Antibody designs against ribosomal protein uL29

An arginine sits on a helix of the large ribosomal subunit protein uL29 from Myxococcota, with acidic residues just before it and hydrophobic ones nearby. This surface is the target site, and the binder is an antibody Fv. All structures and effects described here come from computer prediction, and none has been confirmed by experiment.

Target sequence: MKATEIRERSDAELVELENELRDQLIRLSVAKATQRIGNTAQLSRIRRDIARVKTVARERQLGFEGGRRPEASSEEVNS

Starting design: VH: EVTLKESGPALVKPTQTLTLTCTFSGFSLDSLIVGVGWIRQPPGKALEWLANIFGQDLKGYNPSLKNRLTISKDTSKNQVVLTMTNMDPVDTATYYCARVRVTYFSVWGQGTMVTVSS VL: DIQMTQSPSSLSASVGDRVTITCLASEDISNRLAWYQQKPGKAPKLLIYAASTLQSGVPSRFSGSGSGTDYTLTISSLQPEDFATYYCQQYLYWDDTFGGGTKVEIK

Co-folded model of the target and the binder:
């Protein structure tokens, strides 16, 4: 995913996205070890996407003075 | 709104190759967590998973059918294509495409009935 | 290969009854379980994912519970529109499998 697409998500959506990416990473890692499915590029892509999500989330924590997305600041988004 | 629609032949002769197209809207196939899957259901029987495709050419196939199945995508047309070789009357079923989230099926197409007979 | 055993295969109940459907997995699936509703002549519809998370737009009378190998779908007060066949699906690995289905009939 591009960083711009990740930045469009609310705080609640970022948490969900990170959890989904981590679950898929575990699933692919097990499949690679046991069923020889997937490749190292796909695993690297998932790890990279997780790192990007965490970076955006940290930027929002550190940038509450200067970069916080207003509509996601105080509530879970149910969309 | 997320939608999916299956298209392809309603009748196939034994030994022929089935080609099904799923046309979807409301989401993109550009990540490793959102994809399109194919599931079939013989008349009066349970659901059977066939294949999934995600972004970055990540694909998975039902192990019992993998030698007969090929899944591909055309992201410019929002389409996913499933081919299944060497069709047999036991393959008569309703074929569904669905949006995959991780590996569960969040939104389903209407399904298309495929009959295999001589 | 993870096998899903769904029970009962069918049941009859009255409007307002509490209905319980179970799925047993042949190994621990760590809550990677979905429930689907399929009405006659229609495509399946997702009800629950992650064993207990209700999909958006699904009535709150539906709930999921369980862990490990044992999972349950509950309809707290059966409605006439709940006449359908219900399927569970495990998604622990890349070998998705479905239960055999439970047909719910309304008396």
């Amino acid at each position: 995913m591009k960083a711009t697409e990740i930045r469009e998500r609310s705080d609640a959506e970022l948490v969900e996205l990170e959890n989904e990416l981590r679950d898929q990473l575990i699933r692919l890692s097990v499949a690679k070890a046991t069923q020889r499915i997937g490749n190292t590029a796909q695993l690297s892509r998932i790890r990279r996407d997780i790192a990007r999500v965490k970076t955006v989330a940290r930027e929002r924590q550190l940038g509450f003075e200067g970069g916080r997305r207003p509509e996601a600041s105080s509530e879970e988004v149910n969309s | 709104e997320v939608t999916l629609k299956e298209s392809g032949p309603a009748l196939v002769k034994p030994t022929q190759t089935l080609t099904l197209t799923c046309t979807f809207s409301g989401f993109s196939l550009d990540s490793l967590i959102v994809g399109v899957g194919w599931i079939r259901q013989p008349p009066g029987k349970a659901l059977e998973w066939l294949a999934n495709i995600f972004g970055q050419d990540l694909k998975g196939y039902n192990p019992s059918l993998k030698n007969r199945l090929t899944i591909s995508k055309d992201t410019s047309k929002n389409q996913v294509v499933l081919t299944m070789t060497n069709m047999d009357p036991v393959d008569t079923a309703t074929y569904y495409c669905a949006r995959v989230r991780v590996t569960y099926f969040s939104v389903w197409g209407q399904g298309t009935m495929v009959t295999v007979s001589s | 290969d993870i096998q899903m055993t769904q029970s009962p295969s069918s049941l009859s109940a009255s409007v307002g009854d509490r209905v319980t459907i179970t799925c047993l997995a042949s190994e621990d699936i760590s809550n990677r379980l979905a429930w689907y509703q399929q009405k006659p002549g229609k495509a399946p519809k997702l009800l629950i994912y992650a064993a207990s998370t209700l999909q958006s737009g699904v009535p709150s009378r539906f709930s999921g519970s369980g862990s490990g190998t044992d999972y349950t779908l509950t309809i707290s007060s059966l409605q006439p529109e709940d006449f359908a066949t219900y399927y569970c699906q495990q998604y622990l690995y890349w070998d998705d499998t479905f239960g055999g289905g439970t047909k719910v009939e309304i008396k």

Numbering runs sequentially along each chain and follows no antibody scheme. Binder residues are marked VH or VL, and unmarked residues, such as that arginine, R27, belong to the target. The starting design is the first lead.

Does VH D57L/R101Y/V102N hurt or help predicted binding? VH D57 in CDR-H2 grazes Q42, while in CDR-H3, VH R101 forms a salt bridge with E20 and VH V102 rests against the same glutamate. It hurts predicted binding badly. No reliable pose emerges, and although the loss of charge beside E20 is a plausible cause, the mutations cannot be judged separately.

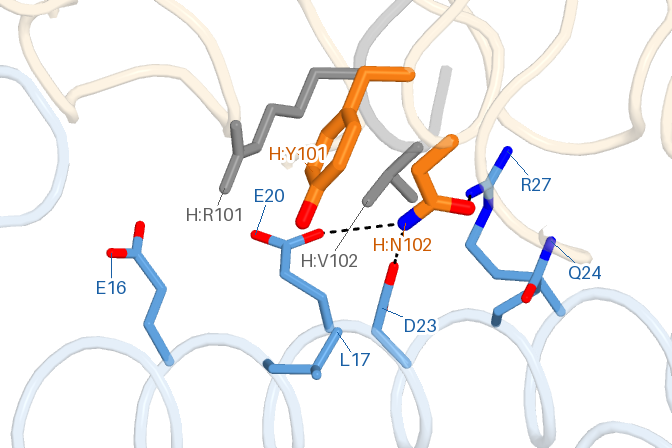
VH R101Y/V102N near target E16, E20, D23 and R27, with old side chains gray, new ones orange and target residues blue. Dashes in these pictures mark polar contacts in a single prediction; the text goes by what most predictions agree on, which may be fewer bonds.

What affinity change is expected from VH I33K, which replaces a CDR-H1 isoleucine lying against E20, L21 and Q24? A decrease is predicted, and the variant cannot be placed with confidence. Lysine might seem to suit E20, but this spot probably needs a nonpolar side chain to cover L21.

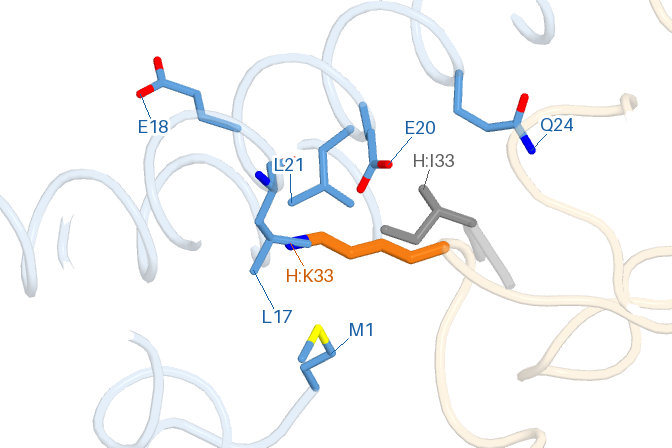
VH I33K laid onto the earlier design's pose, near target E20, L21 and Q24.

Might VH I33S/V102Q/T103Q be expected to bind more poorly? In the current lead, VH I33 contacts E20, L21 and Q24, VH V102 meets E20, and VH T103 leans on R27. Yes, poorer binding is expected. The pose is uncertain, so the loss of nonpolar contact along the helix is only a possible explanation.

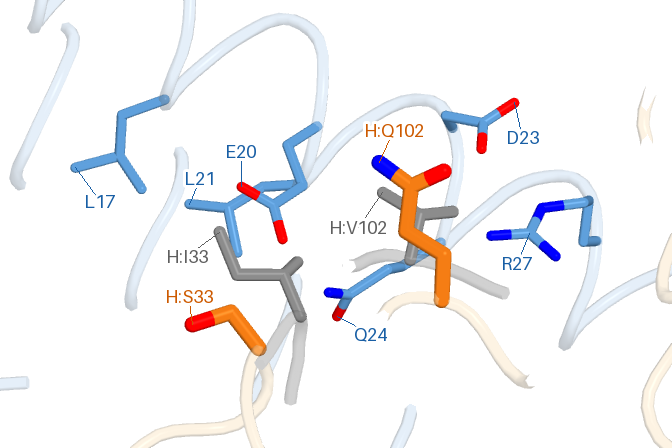
VH I33S/V102Q with target E20, L21, Q24 and R27.

Would VH L58G with VL Y91L/L92T improve, impair or maintain modelled binding? VH L58 in CDR-H2 touches L28 and Q42, and both CDR-L3 residues hold R27 through backbone hydrogen bonds. The combination is predicted to impair it, and yields no dependable pose. Glycine may leave L28 uncovered, or the VL mutations may shift the backbone around R27.

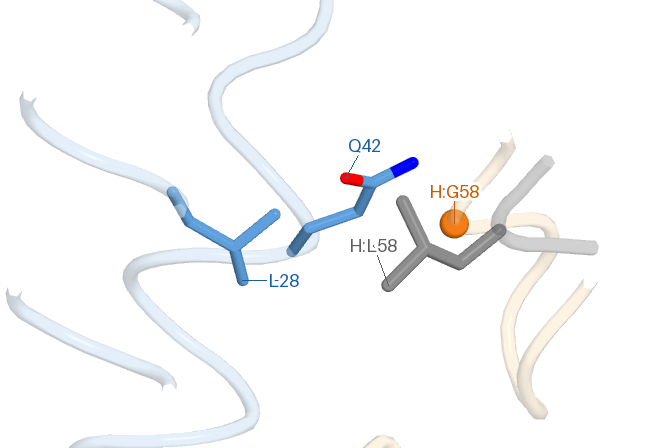
VH L58G beside target L28 and Q42.

Does VH R101M, which alters only the arginine paired with E20, help or hurt? It hurts, with a large predicted loss and no trustworthy pose. Methionine keeps much of arginine's length but none of its charge, which suggests that the salt bridge is what matters here.

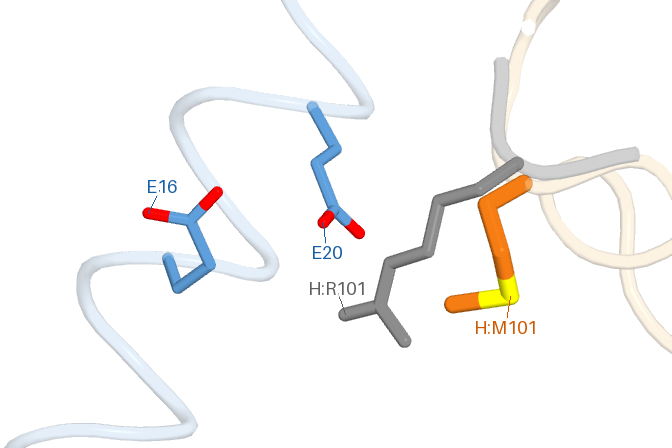
VH R101M beside target E16 and E20.

What is the expected affinity change for VH K59I, at a CDR-H2 position that only brushes I37? None to speak of, and the starting design remains the current lead. Isoleucine makes equally faint contact with I37, so the position seems too peripheral for this swap to count.

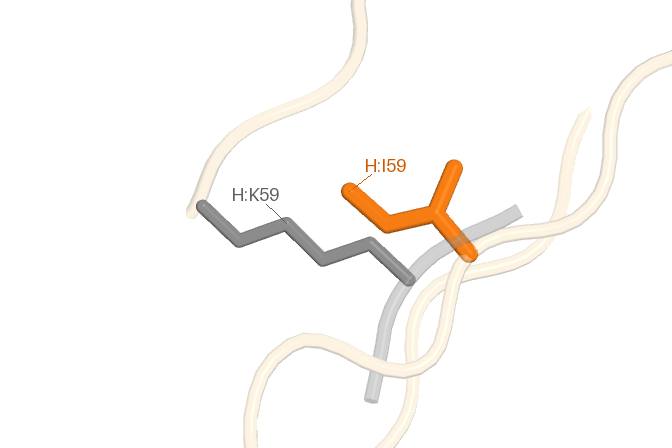
VH K59I, with no target residue near enough to draw.

Might VH Y104R with VL Y93T/W94M be expected to bind more poorly? VH Y104 in CDR-H3 has no stable target contact. In CDR-L3, VL Y93 skims R27 and V30, and VL W94 lies against R27, L28 and I37. No, it is predicted to bind better, and it becomes the current lead.

VH R104 forms salt bridges with E16 and E20, VL T93 makes a backbone hydrogen bond to R27, and VL M94 keeps contact with R27 and L28. Elsewhere, VL D96 pairs with R27 and VH V102 reaches D23, while VH L58 leaves Q42. Better charge matching probably contributes, though the gain belongs to the mutations as a group.

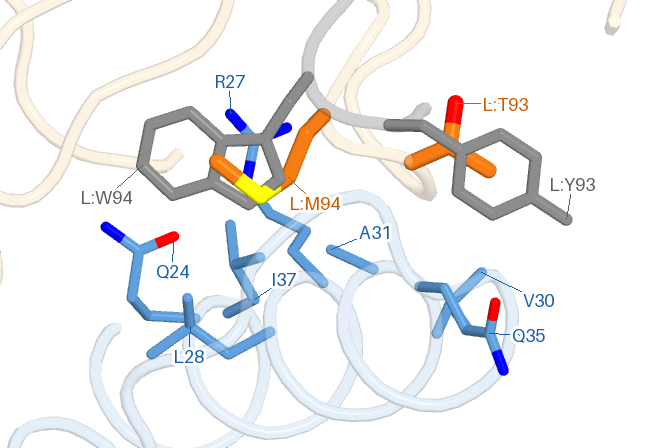
VL Y93T/W94M with target R27, L28, V30 and I37.

Would VL M94W, restoring tryptophan where methionine touches R27 and L28, improve, impair or maintain computed binding? It likely maintains predicted binding, so methionine stays. Tryptophan keeps those contacts and adds A31 to no clear benefit, which suggests that the preceding gain comes mainly from VH Y104R, VL Y93T or both.

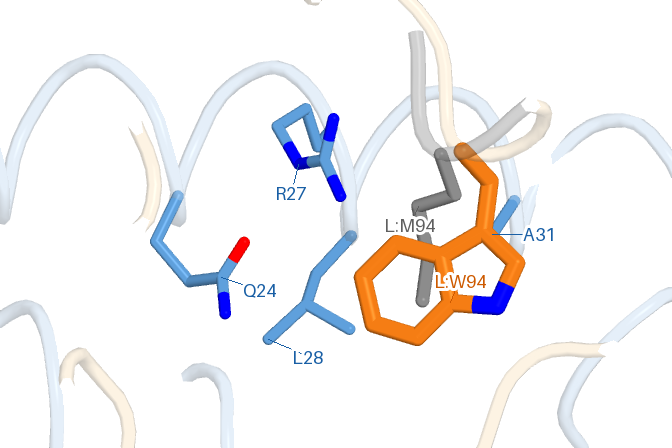
VL M94W with target R27, L28 and A31.

Does VL T93S hurt or help, given that the threonine makes a backbone hydrogen bond to R27? It hurts predicted binding. Serine preserves the bond, although VH Q56 loses its contact with R45. The local contacts do not explain the drop, but threonine's branched side chain may steady the loop.

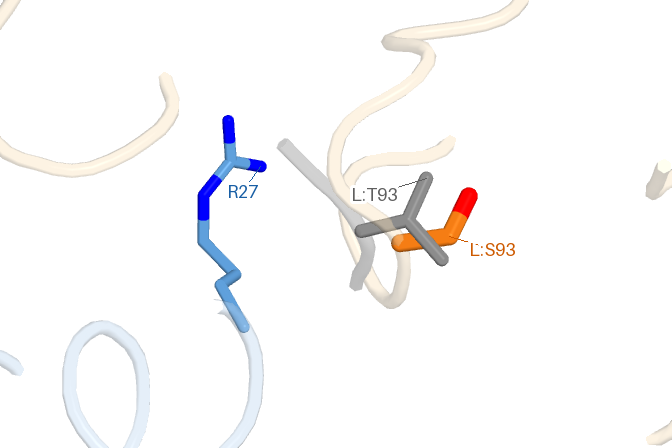
VL T93S beside target R27.

What affinity change is expected from VH L32V/R101K/R104L? VH L32 in CDR-H1 makes a backbone hydrogen bond to Q24 and nestles against Q42, R45 and I46. Both arginines pair with E20, and VH R104 also with E16. The prediction is a decrease.

Valine keeps the bond to Q24 but otherwise reaches only I46. Lysine bridges E16 and E20, VH L104 finds no lasting partner, and VL T93 loses its bond to R27. Reduced packing and the missing positive charge could each contribute.

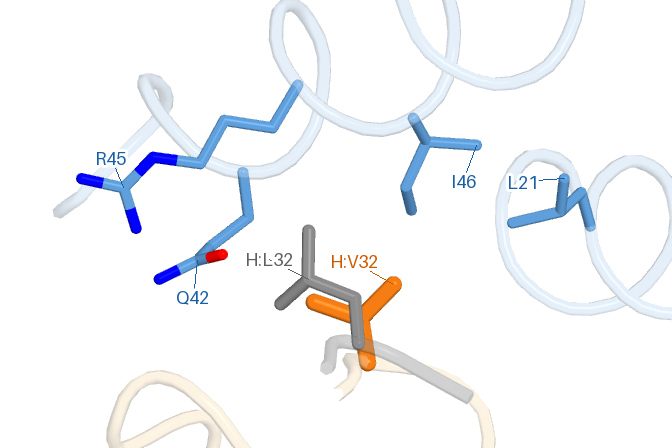
VH L32V with target L21, Q42, R45 and I46.

Might VH R101G be predicted to bind more poorly, now that this arginine shares E20 with VH R104? Yes, weaker binding is expected. Glycine makes no consistent contact, and VH R104 loses its salt bridges to E16 and E20 and ends up near the like charge of R27. VL T93 also lets go of R27, though VH L58 regains Q42. VH R101 thus appears to help position its loop as well as supply charge.

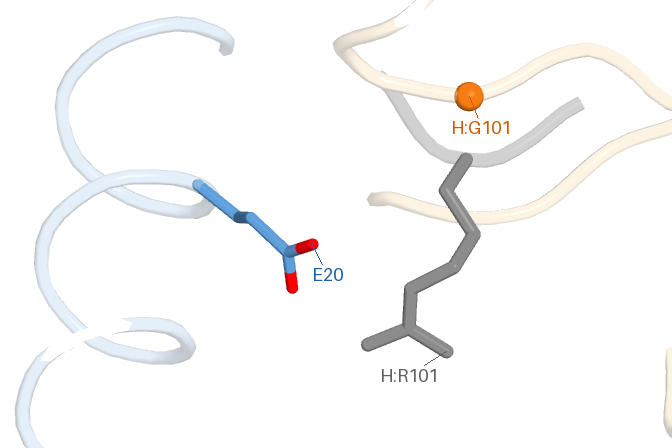
VH R101G beside target E20.

Would VL D95I, replacing a CDR-L3 aspartate that pairs with R36, improve, impair or maintain predicted binding? It is expected to maintain it, and the current lead is unchanged. Isoleucine settles against Q35, VH L58 picks up Q42, and VL M94 picks up A31. Either this packing offsets the lost salt bridge or the bridge is worth little.

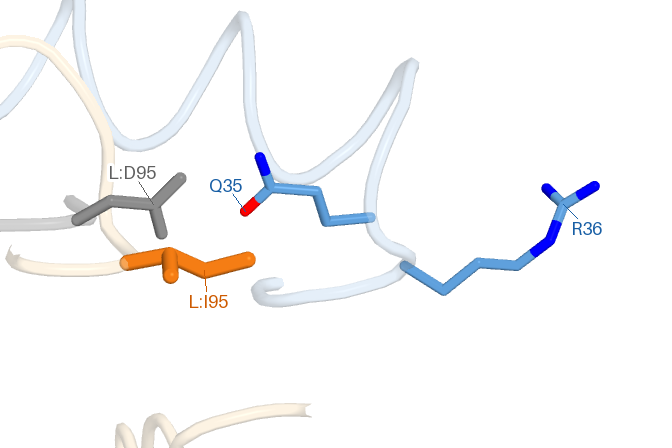
VL D95I with target Q35 and R36.

Does VH L58E help or hurt, at a leucine that now rests on Q24 and L28? It hurts, by the prediction. Glutamate retains only the contact with L28, and a charged group probably pays a price for shedding water beside that hydrophobic side chain.

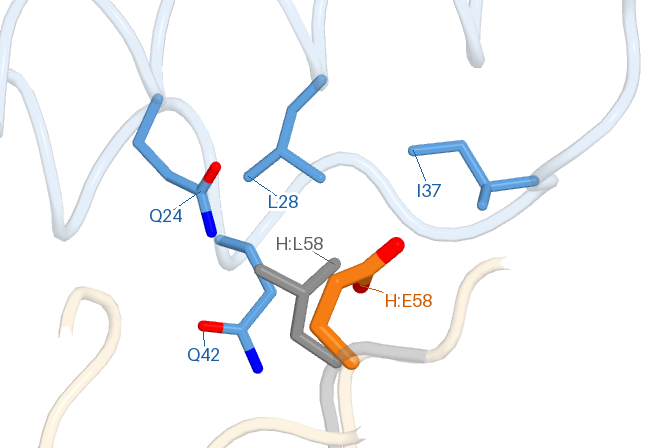
VH L58E with target Q24, L28, I37 and Q42.

What is the expected affinity change for VH T103G, where the CDR-H3 threonine now only grazes E20 and D23? An increase, which makes this design the current lead. Glycine itself hardly meets R27, but its neighbor VH V102 gains a backbone hydrogen bond to that arginine. VH L58 also contacts Q42, and VH P63 reaches R36. Glycine's flexibility may let the loop turn its backbone toward R27.

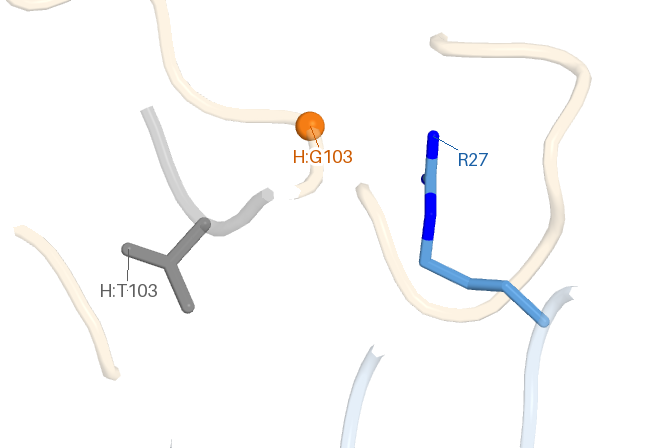
VH T103G beside target R27, with the old binder laid onto the new pose.

Might VH G60S/V102A with VL L92G be expected to bind more poorly? VH G60 in CDR-H2 has no regular target contact, and VL L92 brushes I26 and R27. VH V102 touches E20, D23, Q24 and R27, besides making its backbone bond. No, binding is predicted to improve, and this becomes the current lead.

VH A102 keeps just the backbone bond to R27, VL G92 skims R27, and VH S60 stays out of steady contact. VH R101 and VH R104 now press against E20, and VL R32 against I26. Meanwhile VH L58 loses Q42, VH P63 loses R36 and VL M94 loses L28. Smaller side chains may let the binder's arginines settle closer, but no mutation is tested alone.

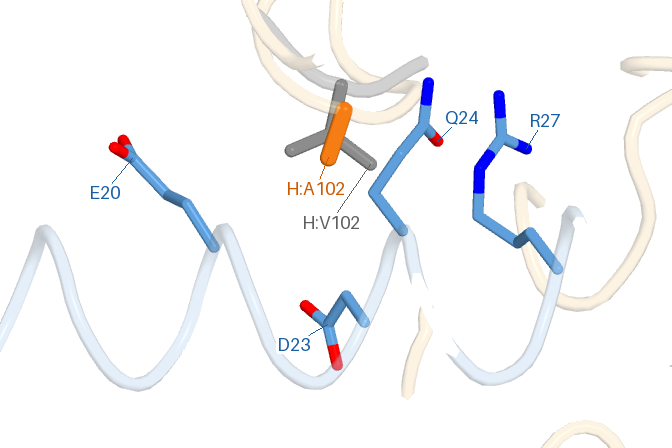
VH V102A with target E20, D23, Q24 and R27.

Would VH G103D with VL T93Y/M94Q improve, impair or maintain modelled binding? All three positions border R27: VH G103 lightly, VL T93 through a backbone hydrogen bond, and VL M94 by packing that extends to A31. The design is predicted to impair binding severely.

Aspartate lies against R27 and forms a salt bridge with it, but tyrosine loses the backbone bond and glutamine shifts to V30. VH L32 also loses R45, VL R32 loses I26, and VL D95 loses a hydrogen bond to Q35. An added charge pair apparently cannot make up for a disturbed fit.

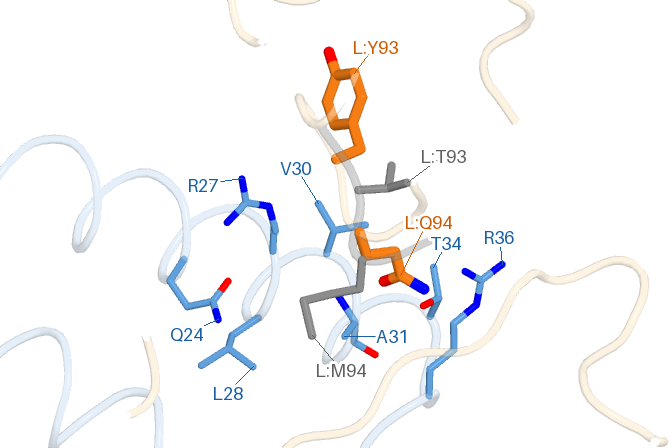
VL T93Y/M94Q with target R27, L28, V30 and A31.

Does VH L32Q/R101K with VL R32K hurt or help? VH L32 bonds to Q24 and lies against Q42, R45 and I46, VH R101 pairs closely with E20, and VL R32 in CDR-L1 pairs with D23 while touching I26. It hurts predicted binding greatly.

Both lysines keep their salt bridges, but the packing against E20 and I26 at those positions is gone. Glutamine holds Q24 and adds a hydrogen bond to the backbone of Q42, yet loses R45. These shifts seem modest for so large a drop, though they hint that shape matters along with charge.

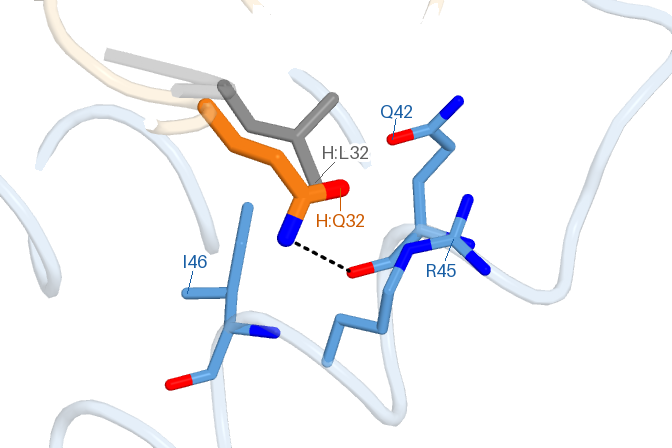
VH L32Q with target Q42, R45 and I46.

What affinity change is expected from VL M94Y, where methionine rests against R27 and A31? A large predicted decrease. Tyrosine keeps those contacts and adds L28, VL D95 trades its bond to Q35 for a salt bridge with R36, and VH A102 replaces VH R101 in packing against E20. The contacts offer no clear explanation. Nor does bulk alone, since tryptophan is tolerated here in an earlier lead.

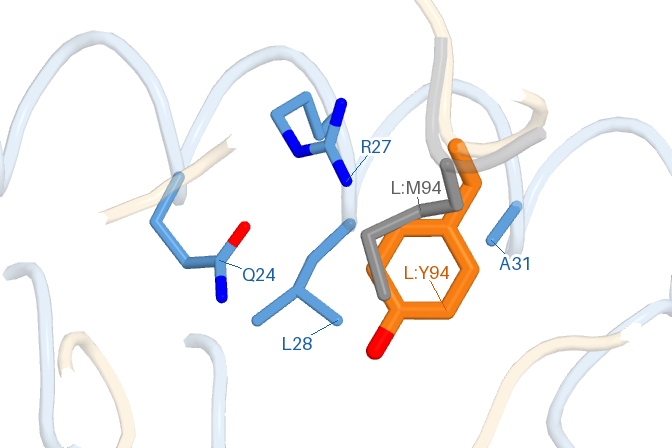
VL M94Y with target Q24, R27, L28 and A31.

Which design is best overall? It is the one carrying VH G60S/V102A/T103G/Y104R and VL L92G/Y93T/W94M. It is predicted to bind far better than the start, and its interface is modelled with confidence.

Final design: VH: EVTLKESGPALVKPTQTLTLTCTFSGFSLDSLIVGVGWIRQPPGKALEWLANIFGQDLKSYNPSLKNRLTISKDTSKNQVVLTMTNMDPVDTATYYCARVRAGRFSVWGQGTMVTVSS VL: DIQMTQSPSSLSASVGDRVTITCLASEDISNRLAWYQQKPGKAPKLLIYAASTLQSGVPSRFSGSGSGTDYTLTISSLQPEDFATYYCQQYGTMDDTFGGGTKVEIK

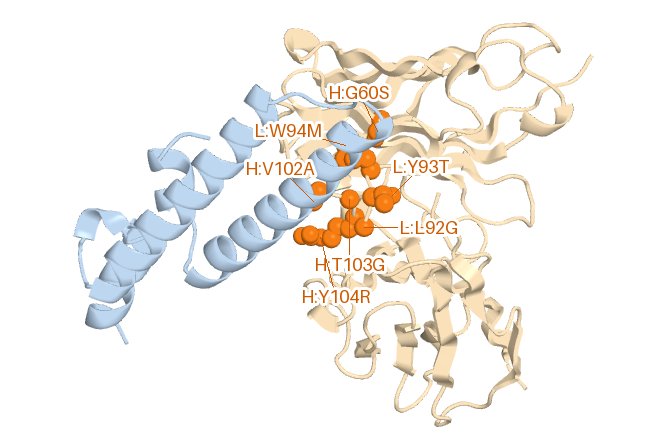
The whole final complex, with the target pale blue, the binder pale orange and side chains that differ from the start as orange spheres.

What does this target want from a binder? The predictions favor positive charge along its acidic stretch, with VH R101 at E20, VH R104 at E16 and E20, and VL R32 at D23. Around R27 they favor backbone hydrogen bonds from VH A102, VL Y91 and VL T93, together with a salt bridge from VL D96. Glycine at VH 103 and threonine at VL 93 suit this arrangement, as do small residues at VH 102 and VL 92, at least in combination. Nonpolar side chains carry much of the rest: VH L32 by I46, VH I33 by L21, VH L58 by L28 and VL M94 by R27 and A31.

The predictions disfavor removing the charge at VH 101, lysine at VH 33, glutamate at VH 58, serine at VL 93 and tyrosine at VL 94. Lysine in place of the interface arginines appears only in combinations predicted to bind less well, while VH 59 and VL 95 each accept isoleucine with little expected change.